# Nanobody binding to tRNA 2-thiouridine synthesizing protein A

The surface covered by the starting nanobody, on tRNA 2-thiouridine synthesizing protein A from Desulfonatronum, was an acidic strand and the neighbouring face of a helix. All structures and binding changes below were computed, and none was confirmed by measurement.

Target sequence: MEILTMETRTMQETHPSEWEFDEEFDGGEETCGRVIINLYTYLLPMPPGTKVLLISKDPAAHIEFPAWCRMTKNTLLDKRHPYYLIEYKPELKKE

Starting nanobody: EVQLQASGGGLVQAGGSLRLSCAASGSTSLIYYMAWYRQSPGKERELVAKSIGGIKTYADSVKGRFTISNDAAKNTVDLQMNSLKPEDTAVYYCNAGVRREFGGYRVLRRVWGQGTQVTVSS

Predicted starting complex, target first:
Amino acid sequence: MEILTMETRTMQETHPSEWEFDEEFDGGEETCGRVIINLYTYLLPMPPGTKVLLISKDPAAHIEFPAWCRMTKNTLLDKRHPYYLIEYKPELKKE
Amino acid sequence: EVQLQASGGGLVQAGGSLRLSCAASGSTSLIYYMAWYRQSPGKERELVAKSIGGIKTYADSVKGRFTISNDAAKNTVDLQMNSLKPEDTAVYYCNAGVRREFGGYRVLRRVWGQGTQVTVSS
């Protein structure tokens, strides 16, 4: 019953609908350090160019994930906290 | 793997109705959400309706006219489109977020069906 009245006010916007991505990784409220380790490991087998929507509610995310992208050479395509759109670009000299 | 097959498109006069159906096959118990998107020529693909765990959301342009419904027994999600307008003309795409588990995190892979054309004549 209560749920039926919510559709008139809040379509909760999660991320811009025009963002294109292949994967969604929900880091929730975990610290950026823990999320980064697992995201890095998750992406290792992925083909270059894989786009991931990263969700992180850590207040530091708006600083840490852009920095991580710069350090690792992955591309931060766009951001709107808690959403970060990242393109995976592993080094080509490795396999 | 999850595969999606959309059907039900066609030509209809303004004011008419159509029902789109999306059938999921494969590892369907891993589906976390299903959605309908549409894309008109020269425009970006836009979300029309989305269903997560029975919670349904709609684009403002279709509220009151379109209804998304799912049948877990048949692994389908349908889009009932009423009071159709020429502006609703587009290719409609079924979409699913398929759950995977990794390190205790929720990870979803997005899967798309082939488009189905809806044309609304004035």

Numbering runs sequentially along each chain rather than by an antibody scheme. Changes always refer to the binder, and each mutant was built on and compared with the running best.

CDR3 formed the starting interface. Binder R106, L108 and R110 made backbone hydrogen bonds to target D26, E24 and D22, while binder F102, Y105 and V107 covered a patch around target F25, N38 and Y42.

## CDR3 and the acidic strand

Y58W in CDR2, with R106T and V107A in CDR3, appeared inconsequential for predicted binding. T106 kept the backbone bond to target D26 but lost the salt bridges to target E24 and D26. The smaller A107 still touched target Y42 but no longer F25, which binder F102 now reached, perhaps compensating. Position 58 had no steady contact either way.

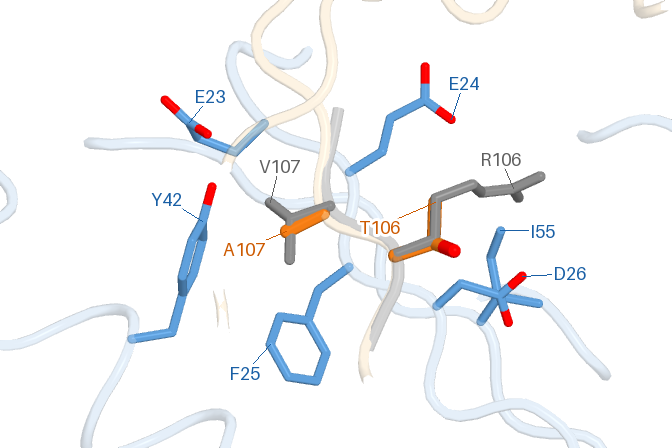
R106T and V107A near target E24, F25, D26 and Y42, with old side chains gray, new ones orange and target residues blue. Only one of the repeated predictions is pictured each time, with dashes for its possible hydrogen bonds; the discussion ignores those that don't recur across predictions.

The interaction made by the R100L, Y105E and R110F mutant lost much of its predicted strength, and no reliable pose emerged. Before these CDR3 changes, R100 had bonded to target E23 and Y42, Y105 had lain across target F25, V35 and N38, and R110 had rested on target F21. Replacing a ring with a carboxylate near target E30 may have hurt, but the changes were not separated.

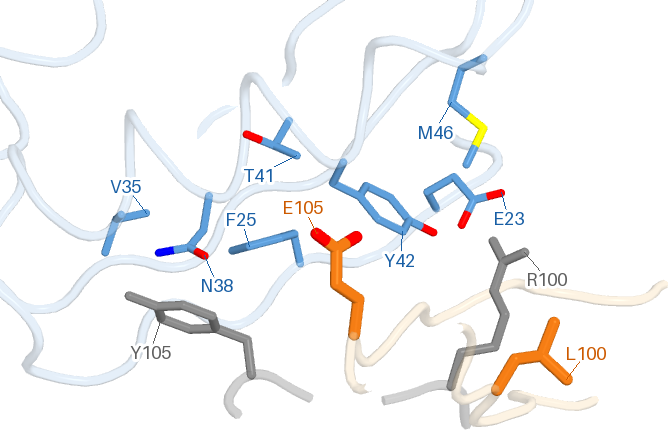
Y105E and R100L laid onto the earlier pose, near target E23, F25, N38 and Y42.

The Y58K and R110Q mutant was predicted to bind more strongly and became the running best. Q110 kept the backbone bond to target D22 and the packing on F21, and also packed on D22. Binder F102 reached target F25, while K58 made no steady contact. Neither change could be credited alone.

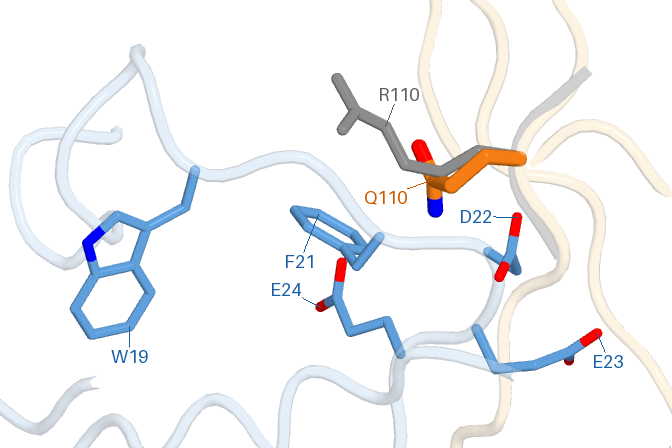
R110Q beside target F21 and D22.

## CDR1, CDR2 and the base of CDR3

The modelled outcome of Y33K in CDR1 was a large loss of binding. The tyrosine had only grazed target E24, and the lysine grazed target F21 instead, finding no acidic partner. The pose shifted: binder R109 gained a salt bridge to target E23, but binder F102 left target F25 and binder E44 left target E18. The ring may have helped hold this pose.

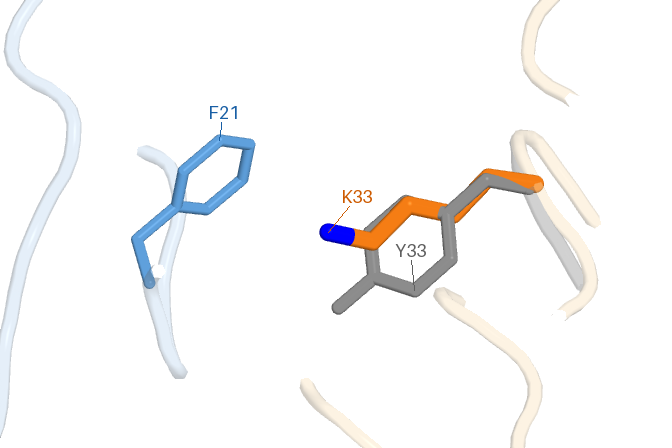
Y33K near target F21, with the old binder laid onto the new pose.

Y33K with I52E in CDR2 appeared strongly detrimental to predicted binding. Neither new side chain touched the target steadily, and the pose shifted with the same gains and losses elsewhere as for Y33K alone. The glutamate did not rescue the lysine.

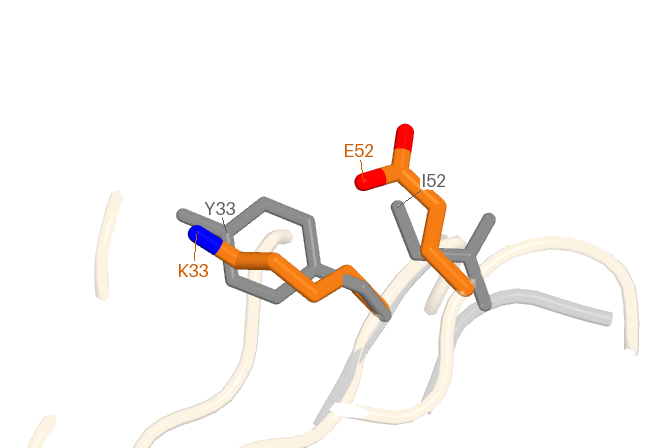
I52E and Y33K, with the old binder laid onto the new pose and no target residue close enough to draw.

The interaction made by the M34Y mutant kept about the computed strength of the running best, and the change was not retained. This CDR1 position lacked steady target contact with either residue, which probably explains its tolerance.

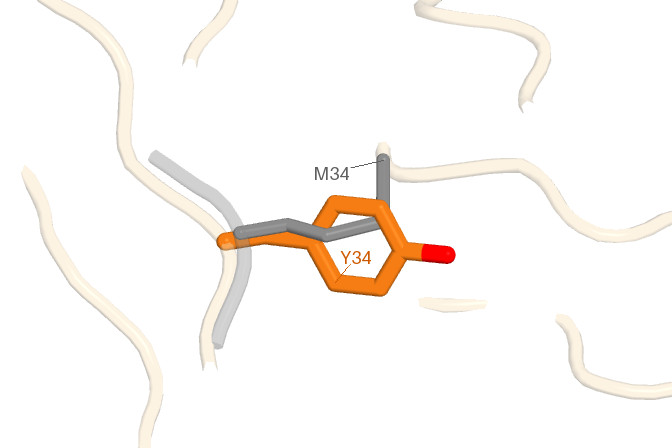
M34Y, with no target residue close enough to draw.

The R100P mutant was expected to bind far less strongly and gave no dependable pose. In the running best, R100 only brushed target Y42, so lost contacts explained little. Proline restricts the backbone and lacks an amide hydrogen, and it may have distorted CDR3.

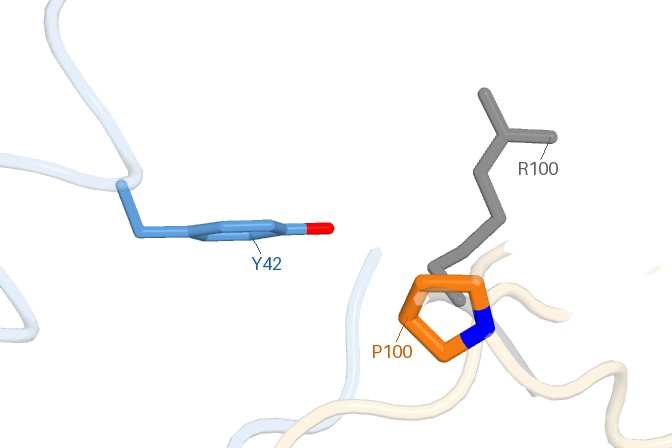
R100P laid onto the earlier pose, near target Y42.

The predicted outcome of Y33K with M34Y was a large loss of binding. Neither new residue contacted the target steadily, although binder R109 again paired with target E23. The single mutants pointed to the lysine as the likely cause.

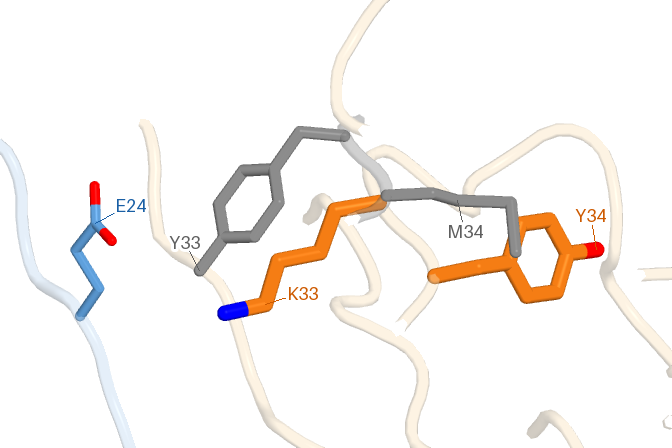
Y33K and M34Y near target E24.

Y32D, I52E and K58Y together appeared beneficial to predicted binding and gave the new running best. The restored Y58 packed on target T8, in the N-terminal loop. Binder I55 now packed on target R9, and framework L47 gained packing and a backbone bond with target S17. Binder E44 also lost its like-charge approach to target E18. D32 and E52 made no steady contact, so the gain plausibly came from the broader interface, with no single change shown to be responsible.

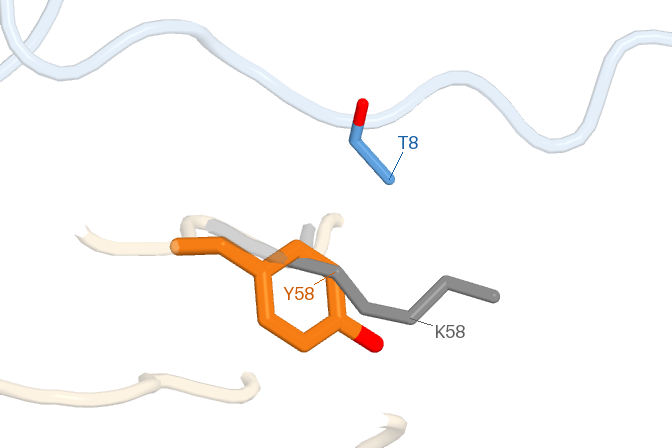
K58Y beside target T8.

## The helix face and the N-terminal loop

The interaction made by the G54F and Y105N mutant lost predicted strength against the running best. In CDR2, F54 packed on target M6, which glycine had barely reached, and made a backbone bond to target E7. N105 kept the hydrogen bonds to target E30 and N38 and added one to the D26 backbone, but of the tyrosine's packing on target F25, G27, E30 and N38, only that on F25 remained. Losing the ring may have outweighed the additions, though F54 could also have strained its loop.

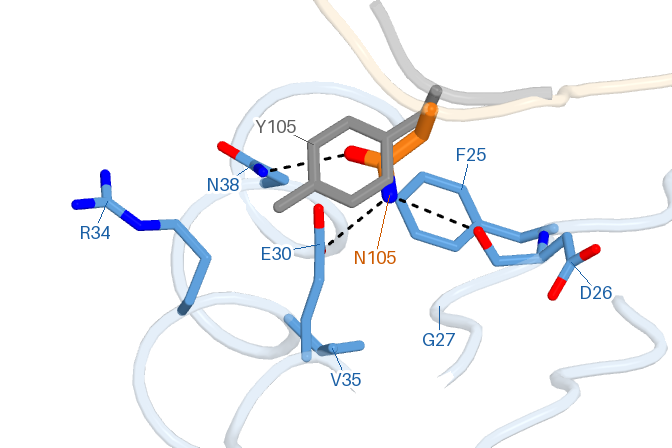
Y105N among target F25, D26, G27, E30 and N38.

The V107T mutant was predicted to bind less strongly. Threonine packed on target F25 and Y42 as valine had, but brought a hydroxyl to these aromatic rings. The pose shifted, and binder L47 lost target M11 and S17. New bonds from binder R109 to target E23 and from binder Q110 to the target F21 backbone apparently did not compensate.

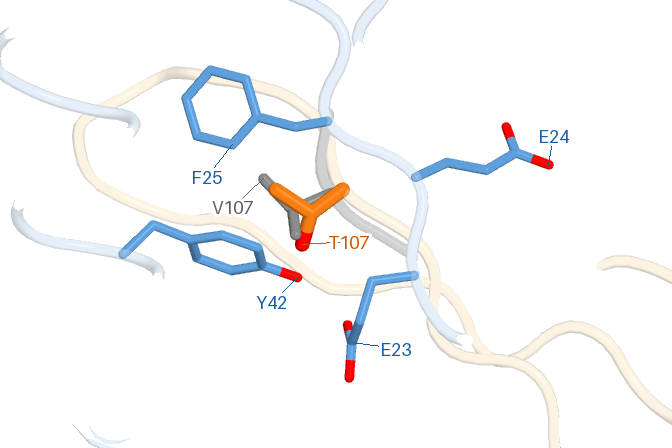
V107T against target F25 and Y42.

The computed outcome of F102L was a loss of binding. Leucine still packed on target F25 and Y42 but no longer on N38 and T41, suggesting that the broader ring was needed to span the helix face.

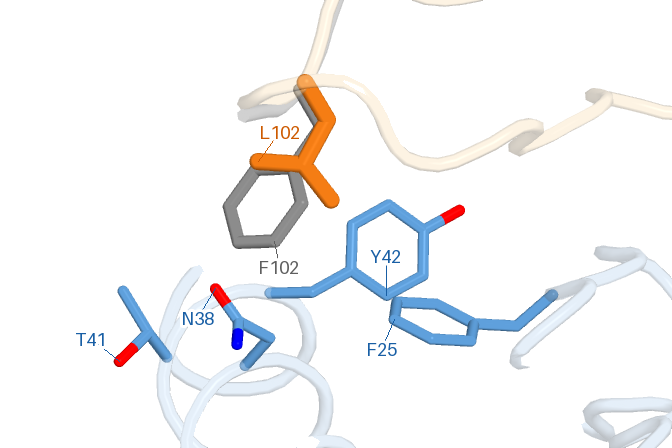
F102L facing target F25, N38, T41 and Y42.

Y33F, K56T and V107T together appeared inconsequential for predicted binding and were not retained. F33 gave up the tyrosine's light touch on target F21 and E24, and T56 lost a backbone bond to target R9. T107 kept its packing, and the pose shifted with the same gains and losses elsewhere as for V107T alone. The contacts did not explain why this combination escaped that penalty.

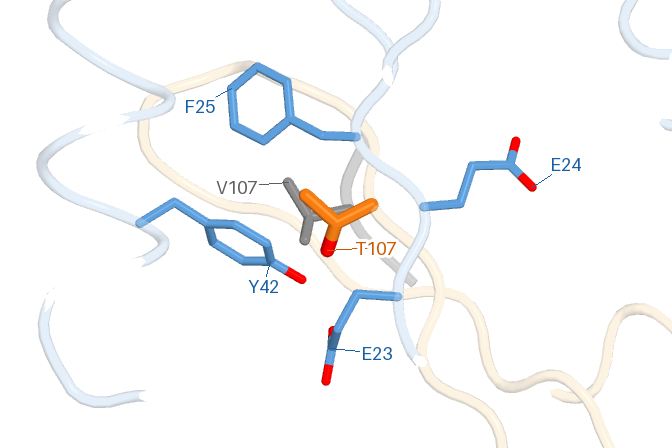
V107T in the combined mutant, beside target F25 and Y42.

## The rim of the interface

The interaction made by the Y33K mutant gained predicted strength over the running best, which it replaced. Where tyrosine had skimmed target F21 and E24, lysine now formed a salt bridge with E24. Binder K50 gained a hydrogen bond to target T14, while binder R106 lost its salt bridge and packing with target D26. The earlier Y33K mutants had all lacked the bridge to E24, so the background containing D32, E52 and Y58 probably positioned the lysine to make it.

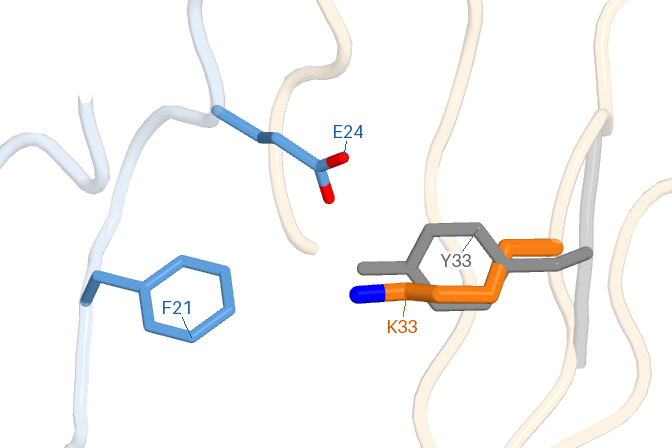
Y33K near target F21 and E24.

The Y58R mutant was expected to bind less strongly. Tyrosine had packed on target T8, whereas arginine only grazed target M6, T8 and R9. Once this loop was engaged, a ring seemed to suit it better than a flexible, charged chain.

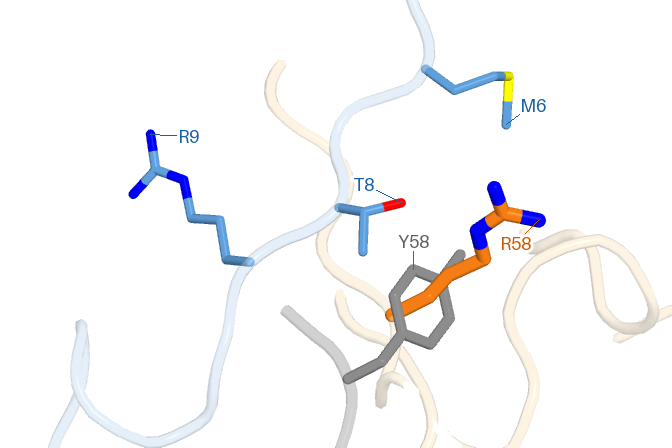
Y58R near target M6, T8 and R9.

The modelled outcome of R100L was no real change in binding, and the running best stood. Leucine touched target Y42 as lightly as arginine had, while binder R109 gained bonds to target E23 and Y42. The charge at position 100 was apparently dispensable here, which fitted a backbone explanation for R100P.

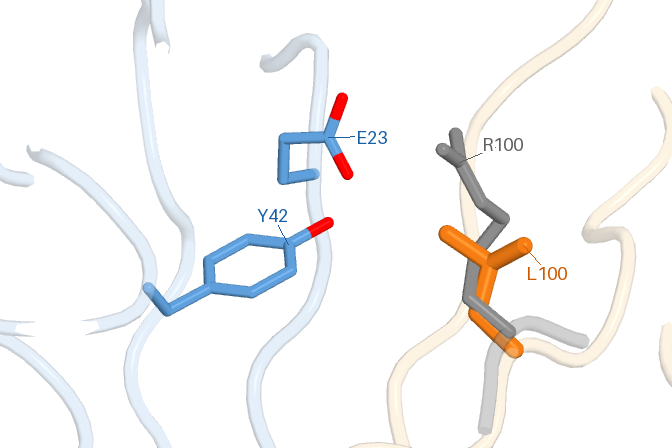
R100L near target E23 and Y42.

## The whole interface

The best design overall carried Y32D, Y33K, I52E and R110Q. It was predicted to bind far better than the starting nanobody, with a confidently modelled interface.

Final nanobody: EVQLQASGGGLVQAGGSLRLSCAASGSTSLIDKMAWYRQSPGKERELVAKSEGGIKTYADSVKGRFTISNDAAKNTVDLQMNSLKPEDTAVYYCNAGVRREFGGYRVLRQVWGQGTQVTVSS

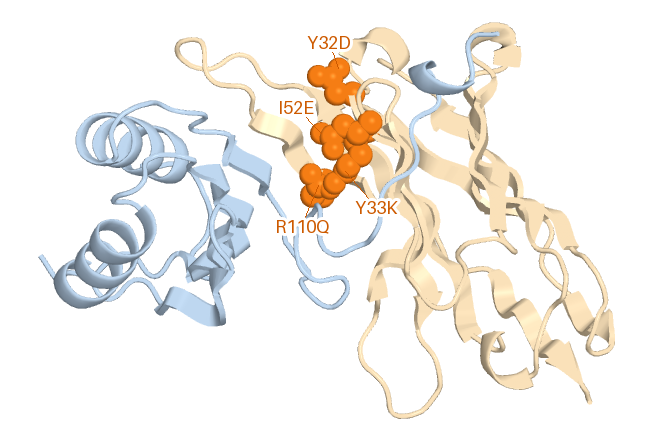
The final complex, with the target pale blue, the binder pale orange and side chains that differ from the start as orange spheres.

The predictions favored a CDR3 whose backbone paired with target D22, E24 and D26 through positions 110, 108 and 106, with glutamine serving well at 110. Over target F25 and the helix, they favored aromatic rings at 102 and 105 and, less firmly, valine at 107. They also favored a second contact area, with binder L47 on target M11 and S17, the K56 backbone bonded to target E7 and R9, and Y58 on target T8.

Lysine at 33 was favored only where it could reach target E24, so the target's acidity alone did not justify adding positive charge. The changes to avoid were proline at 100, leucine at 102, arginine at 58 and threonine alone at 107. Small or acidic residues at 105 were probably unfavorable too, though they were tested only alongside other changes.